Q: The target is a CBS domain-containing protein from Actinomycetota.

Target sequence: MLFELMEPEEADPVRQLMKYQKGTAGSVMTSEPVILTPDTTVAEALARIREPQLPPAVAAQVFVTRAPMATPTGRYLGIVHFQRLLREPPAEILGGVLDSGIDPLRPETPMVEVTRQMATYDLVALPVVDGANRLVGAVTVDDVLDHSLPPDWRDRDAPPGGASG

Starting minibinder: SDDDDDEWRRLKRRAIERVLERVARRGEDLSPEDVMIIVLRVLRKLDQEAIEILRNPDVDPEEAFRRMFELMERLA

The two are predicted to dock like this:
Amino acid sequence: MLFELMEPEEADPVRQLMKYQKGTAGSVMTSEPVILTPDTTVAEALARIREPQLPPAVAAQVFVTRAPMATPTGRYLGIVHFQRLLREPPAEILGGVLDSGIDPLRPETPMVEVTRQMATYDLVALPVVDGANRLVGAVTVDDVLDHSLPPDWRDRDAPPGGASG
Amino acid sequence: SDDDDDEWRRLKRRAIERVLERVARRGEDLSPEDVMIIVLRVLRKLDQEAIEILRNPDVDPEEAFRRMFELMERLA
């Protein structure tokens, strides 16, 4: 009786309307982080993060999952930071070098906790993982700062002579 | 090697600590939340500059890593 209070199809419109509450990781996350398989080589990962259109905070790491490779993904496995990619042999695979020790965020994680975790791990992005252990997005440092700071904060932090590369 | 990865993390942490020490010397009362925001702004700038080095097509990975260490030491 209790477990049948709401049929799945009756609940879906309500869940869509409340998909992500304001002030949570889910409300600010990007659905397009760099997502690669554990069989991807270091060389392939480096080529991917060198793509110039990626924001730096997105390019600073790759997330490793099982297929499908679009959010929501298959099982989330871990993260590989760009500095690790630079020092590993090009033919090495991500499954051999990933870091699985960083606790992922949940979509409902409040932004104050996201900020705390990002500062704790010294990272510019954190994965967001659902209850089925699927990667659903990532929160970047830009998302946290946009949430926490006045709208013009980038104008005050802009580097002098932002030369094109 | 794993030693180089630990060194990178240590240098980033040292750069953050130096910025926080400079802020503390100014005598400002900063909340824990303000401190975390400062940390994130430092991390953002460091990784942004490091990614720009990584994307330089004239620089191989060993040279990129060396330049990133030099950057961290200068900012620390």

A: Every structure here, and every gain, loss or lack of change in binding, is computed rather than measured.

Q: What do the binder swaps R13K and R55A do?

A: Predicted affinity is much lower. On helix 1, Lys13 keeps the arginine's salt bridge to target Asp122. On helix 2, Arg55 hydrogen-bonds to the backbone of target Ile49, Glu51 and Leu54, whereas alanine only grazes Arg50. Losing those bonds is the likelier cause.

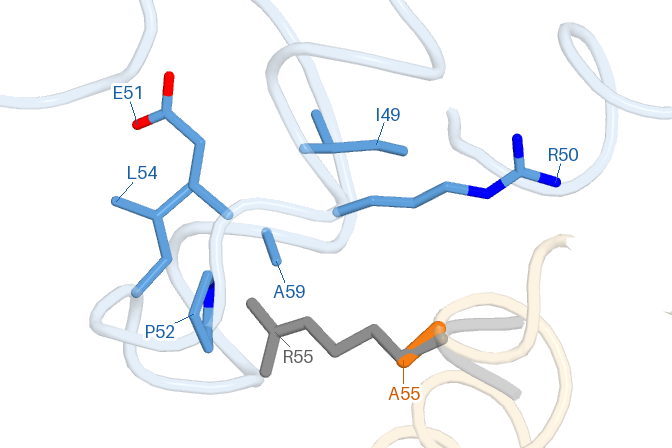
R55A beside target Ile49, Arg50, Glu51 and Leu54, with the old side chain gray, the new one orange and target residues blue. Dashes in these pictures mark polar contacts in a single prediction; the description keeps to bonds found in a majority of the models.

Q: What about M36F and L40E, both on helix 2?

A: The modelled interaction gets far weaker. In the incumbent, the best design so far, Met36 rests on target Thr115, Arg116 and Ala119, and Leu40 nestles among Thr115, Met118, Ala119, Val141 and Val144. The variant cannot be placed reliably, but burying a charge in that largely nonpolar patch is probably costly.

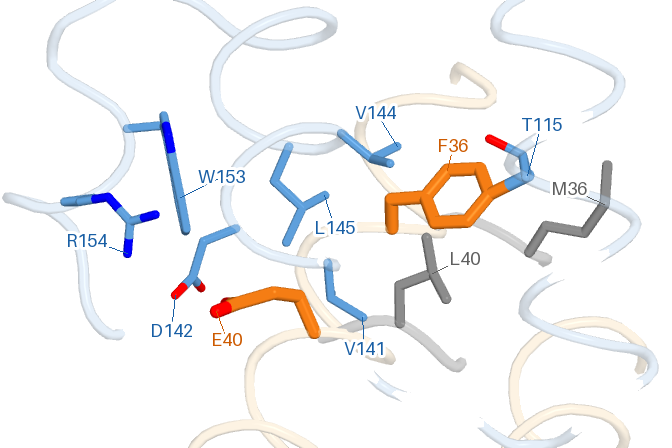
L40E and M36F near target Thr115, Val141 and Val144.

Q: And A50E with M68G?

A: Predicted affinity is about the same, so the incumbent stays. Glu50 keeps alanine's contact with target Phe82 and adds a hydrogen bond to Gln83. On helix 3, Gly68 gives up methionine's packing against target Phe82 and Leu86. Gain and loss may cancel.

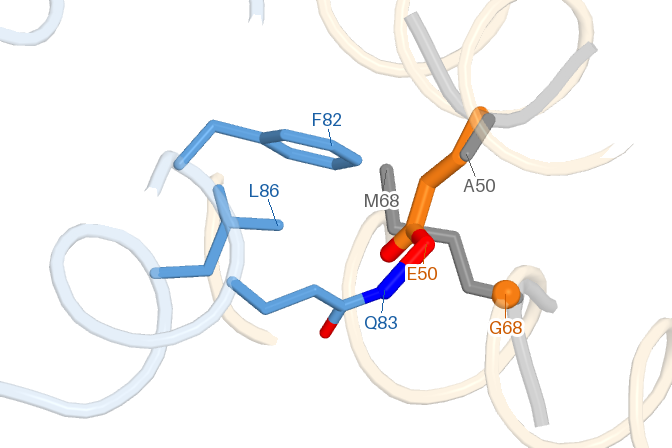
A50E and M68G with target Phe82, Gln83 and Leu86.

Q: How do D47K and R55F fare?

A: They are predicted to weaken binding sharply. The incumbent's Asp47, on helix 2, lies against target Phe82 and Val124. The variant's contacts are uncertain, though phenylalanine cannot supply the hydrogen bonds of binder Arg55.

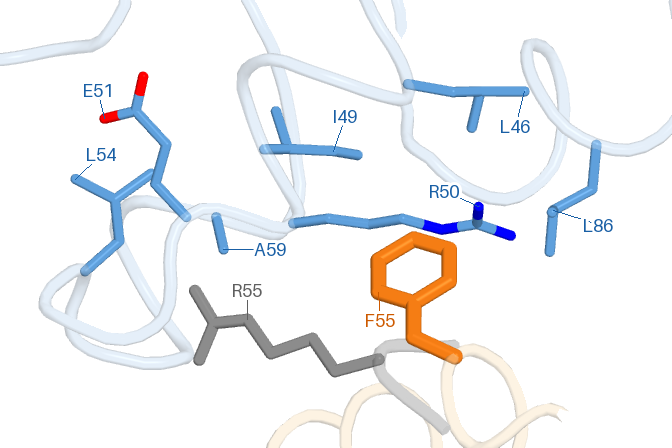
R55F near target Ile49, Arg50, Glu51 and Leu86.

Q: What if R55F comes with D47A instead?

A: Predicted affinity is again much lower. Ala47 only brushes target Pro56 and Val124, and Phe55 leans on target Arg50 without the backbone bonds. Binder Met68 also loses its contacts. Either swap could contribute.

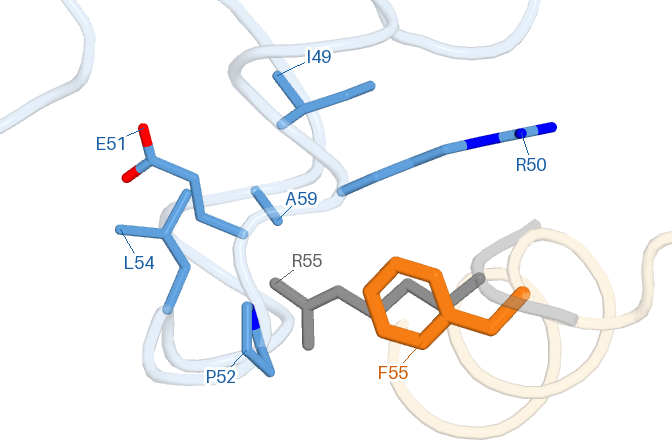
R55F with target Arg50, Glu51, Pro52 and Leu54.

Q: What comes of V39M with R55E?

A: The modelled interaction gets weaker. Met39, on helix 2, touches target Ala119 just as valine does, while Glu55 scarcely reaches target Leu54. A carboxylate cannot donate hydrogen bonds to backbone carbonyls, which again suggests that the arginine matters.

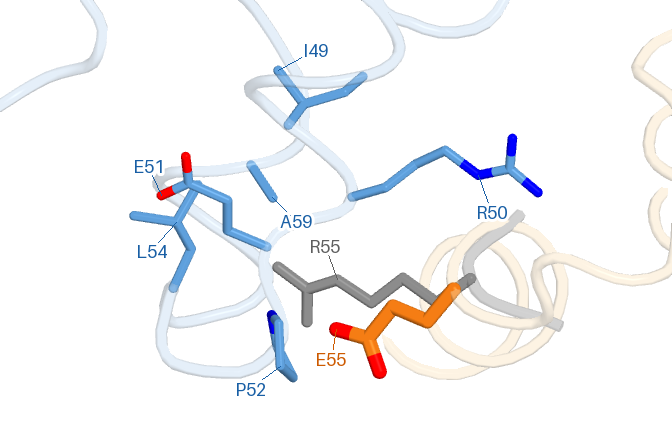
R55E beside target Ile49, Glu51 and Leu54.

Q: And D2L with L40R?

A: This variant has far lower predicted affinity. Asp2, near the binder's N-terminus, has no lasting target contact in the incumbent, so suspicion falls on putting a charge in Leu40's nonpolar site. There is no dependable model of the complex to confirm this.

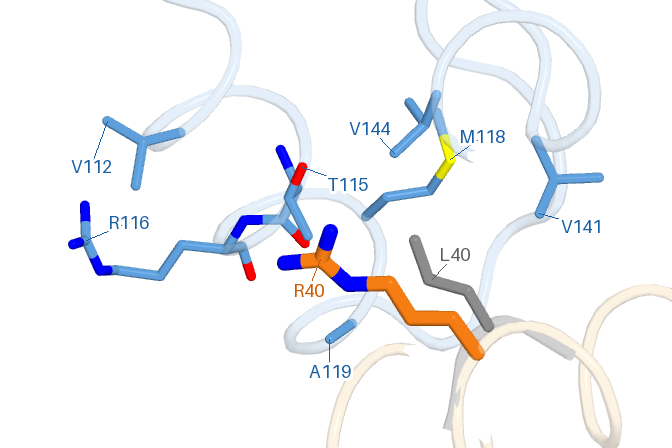
L40R, overlaid on the incumbent's pose, among target Thr115, Met118, Ala119, Val141 and Val144.

Q: What happens with L54V and P61D?

A: Predicted affinity is higher, and this variant becomes the incumbent. On helix 3, Pro61 hardly meets target Arg50 and Leu86, whereas Asp61 forms a salt bridge with the first and rests against the second. On helix 2, Val54 keeps the backbone hydrogen bond to target Arg50 and trades contact with Ile49 for Phe82. The new charge pair is a plausible reason, though neither swap is tested alone.

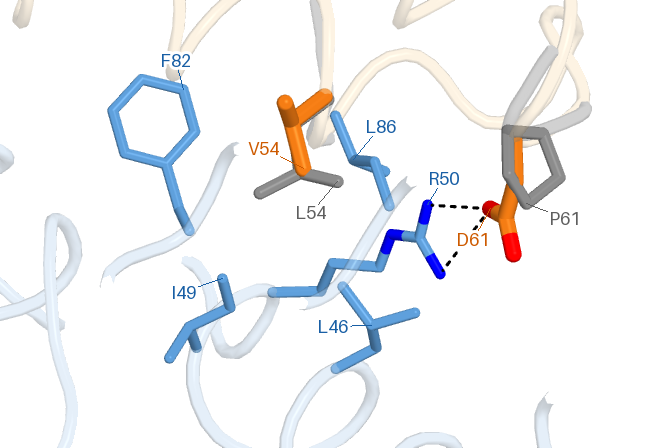
L54V and P61D with target Ile49, Arg50, Phe82 and Leu86.

Q: On that background, what do R41Q and V59L do?

A: The modelled interaction gets stronger, so both swaps carry forward. On helix 2, Gln41 retains arginine's contact with target Leu145 but loses Leu149 and a salt bridge to Asp157. The binder's loop position 59 has no steady partner before or after. Elsewhere, binder Asp5 exchanges a salt bridge with target Arg84 for a hydrogen bond to Gln83, and binder Trp8 picks up target Phe82. These contacts do not clearly explain the gain.

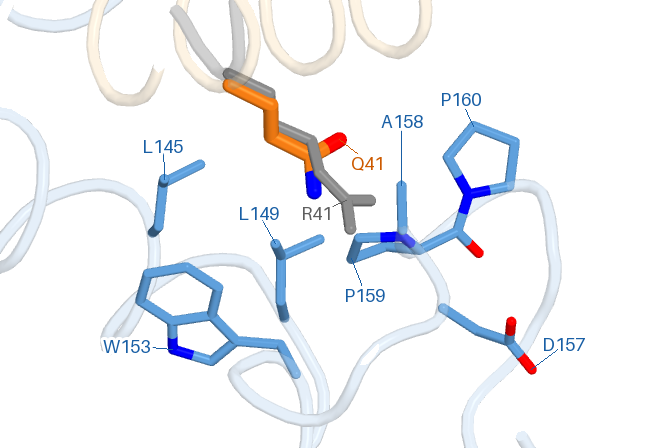
R41Q near target Leu145, Leu149 and Asp157.

Q: How about I16R and D47I?

A: The pair is predicted to weaken binding. On helix 1, Arg16 adds a salt bridge to isoleucine's contact with target Asp122, but binder Arg13 loses its own bridge there. Ile47 extends aspartate's contact with target Val124 to Ala60 and Phe82. The two arginines may compete, and the extra packing does not rescue the variant.

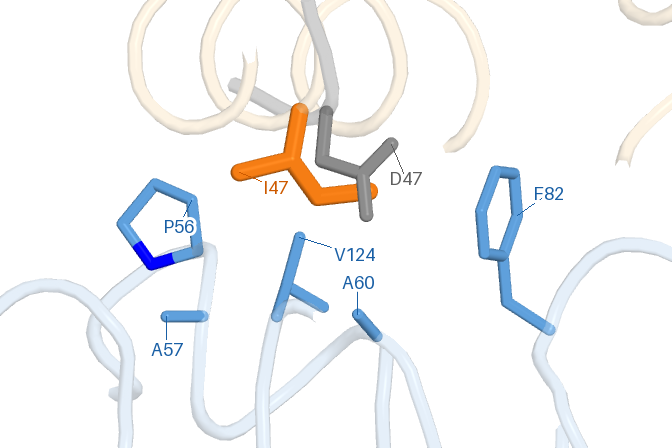
D47I among target Ala60, Phe82 and Val124.

Q: What is the effect of K12Y with V54I?

A: Predicted affinity is lower. Lys12, on helix 1, hydrogen-bonds to the backbone of target Asp122, while tyrosine merely skims Phe82 and Gln83. Binder Asp2, Asp4 and Asp5 also lose polar contacts. Ile54 keeps its backbone bond and lies against target Ile49, Phe82 and Leu86, so a loosened helix 1 seems the likelier explanation.

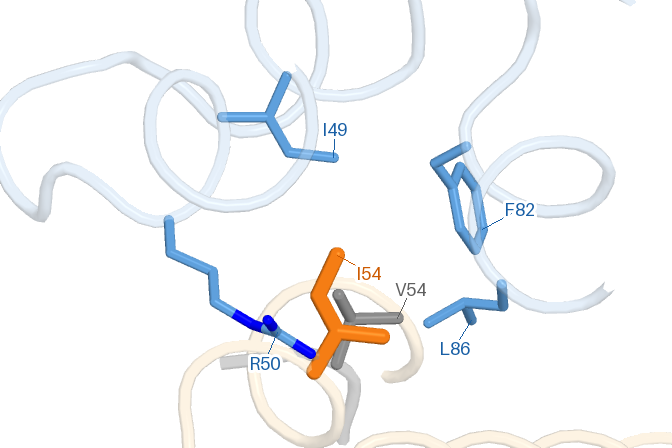
V54I with target Ile49, Arg50, Phe82 and Leu86.

Q: And I37L with E62D?

A: The modelled interaction is essentially unchanged, and neither swap is kept. On helix 2, Leu37 touches target Ser148 in place of Leu145 and Leu149. On helix 3, Asp62 forms a salt bridge to target Arg87 that glutamate lacks, perhaps offsetting the lost nonpolar contact.

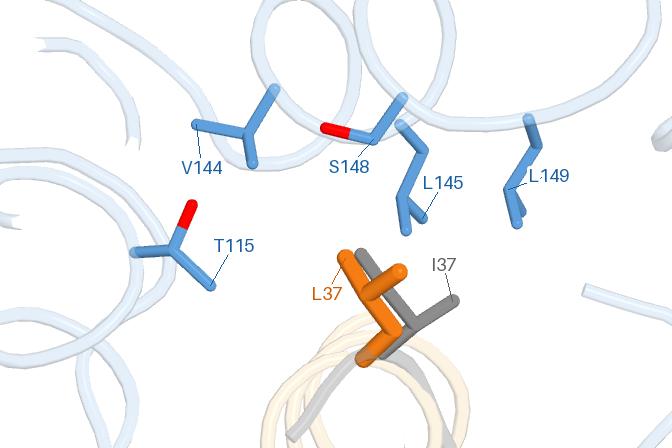
I37L near target Leu145, Ser148 and Leu149.

Q: What do W8F and V54A give?

A: Predicted affinity holds roughly level, leaving the incumbent in place. On helix 1, Phe8 keeps target Gln83 but lets go of Phe82. Ala54 stops packing against target Arg50 yet still hydrogen-bonds to it. That bond uses the binder's backbone, which may be why a smaller side chain is tolerated.

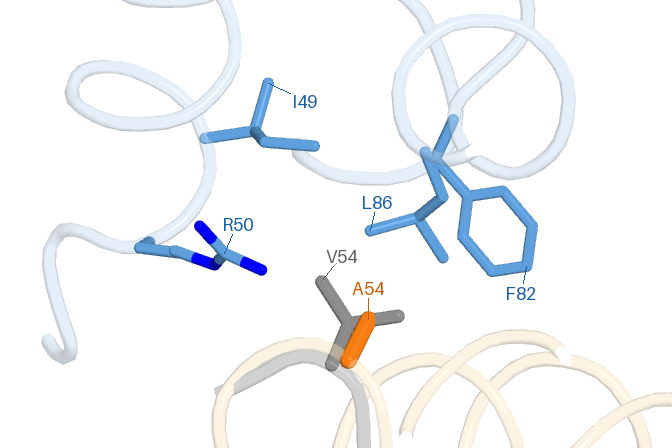
V54A beside target Arg50 and Phe82.

Q: What about R9M and K12Q, on helix 1?

A: They are predicted to leave binding much as it is, and the incumbent stands. Arg9 has only a glancing contact with target Tyr121, whereas Met9 settles against target Asp122. Gln12 preserves lysine's hydrogen bond to that residue's backbone, suggesting that a neutral donor can serve.

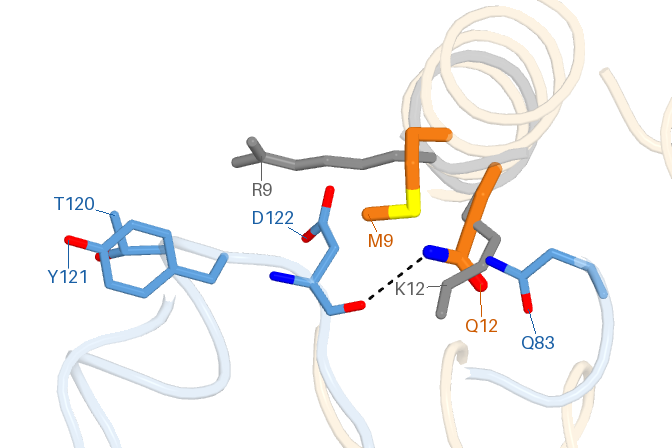
R9M and K12Q with target Tyr121 and Asp122.

Q: How does R55F do alongside M68E?

A: The modelled interaction gets weaker. Phe55 contacts target Leu46, Ile49, Arg50 and Phe82 but forfeits arginine's hydrogen bonds. Glu68 replaces methionine's packing against target Phe82, Gln83 and Leu86 with a salt bridge to Arg87. The new contacts apparently fail to repay the old.

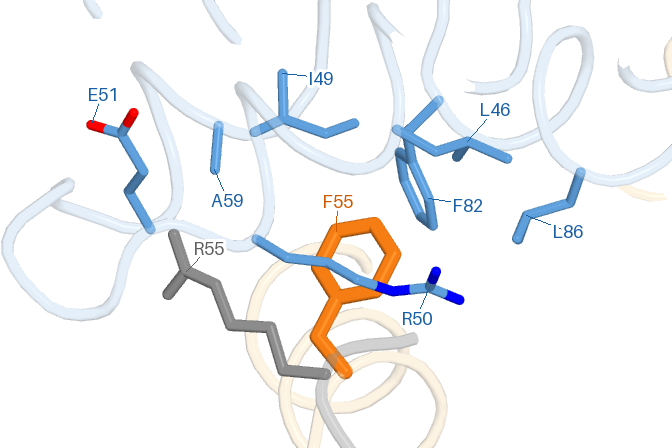
R55F among target Leu46, Ile49, Arg50 and Phe82.

Q: And L40T with Q41I?

A: Predicted affinity is far lower. Ile41 touches target Leu145 as glutamine does. Thr40 reaches only target Val141 and Leu145, abandoning Thr115, Met118, Ala119 and Val144. Threonine is probably too short and polar to fill leucine's place.

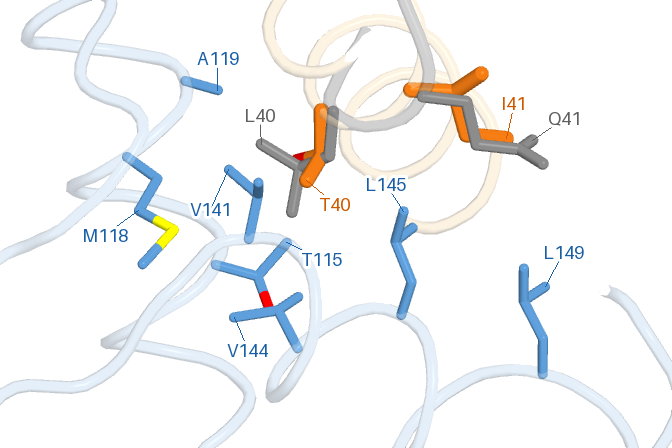
L40T and Q41I with target Met118, Ala119, Val141 and Leu145.

Q: What follows from V54D and D61Y?

A: Together they are predicted to weaken binding greatly. Tyr61 keeps contact with target Leu86 but loses the salt bridge to Arg50. Asp54 takes over that bridge, yet puts a charge against target Phe82, where valine offers a nonpolar surface. That mismatch may be costly, and helix 1 sheds contacts too.

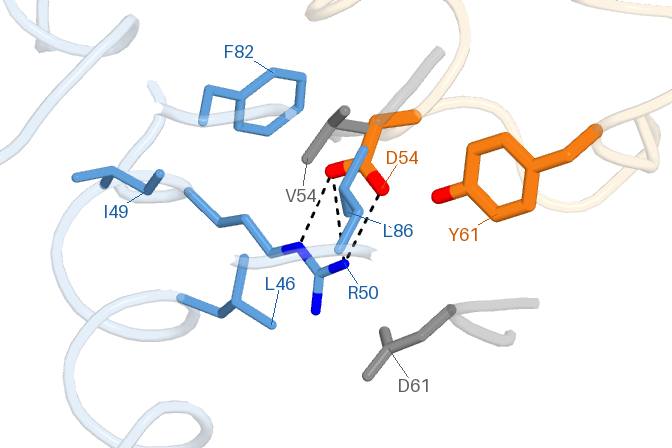
V54D and D61Y near target Arg50, Phe82 and Leu86.

Q: Which design comes out best overall?

A: The one carrying R41Q, L54V, V59L and P61D, which has higher predicted affinity than the start and a confidently modelled interface.

Its sequence: SDDDDDEWRRLKRRAIERVLERVARRGEDLSPEDVMIIVLQVLRKLDQEAIEIVRNPDLDDEEAFRRMFELMERLA

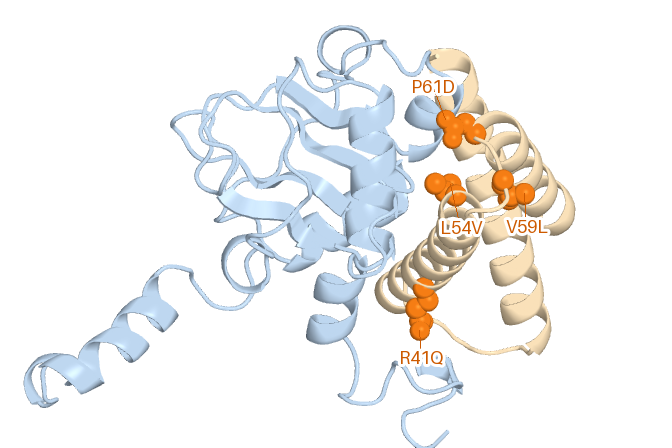
The final complex, with the target pale blue, the binder pale orange and the side chains from R41Q, L54V, V59L and P61D as orange spheres.

Q: What does this target want from a binder?

A: The predictions favor two anchors on helix 2, although paired swaps make each assignment an inference. One is leucine at 40, filling the patch around target Met118, Val141 and Val144. The other is arginine at 55, bonding to the backbone of target Ile49, Glu51 and Leu54. Every variant that replaces either has lower predicted affinity.

Around these, the models favor a nonpolar residue at binder position 54 beside target Phe82, aspartate at 61 facing target Arg50, and a flexible hydrogen-bond donor, lysine or glutamine, at 12 for target Asp122. Binder Gln41 and Leu59 are favored as a pair for unclear reasons, while positions 8, 9, 37, 50 and 62 appear to tolerate some change.

The predictions argue against charged or small polar residues at binder position 40, against trading Arg55's hydrogen bonds for aromatic bulk, and against shifting the acid from 61 to 54. More tentatively, they favor leaving binder Asp47 alone.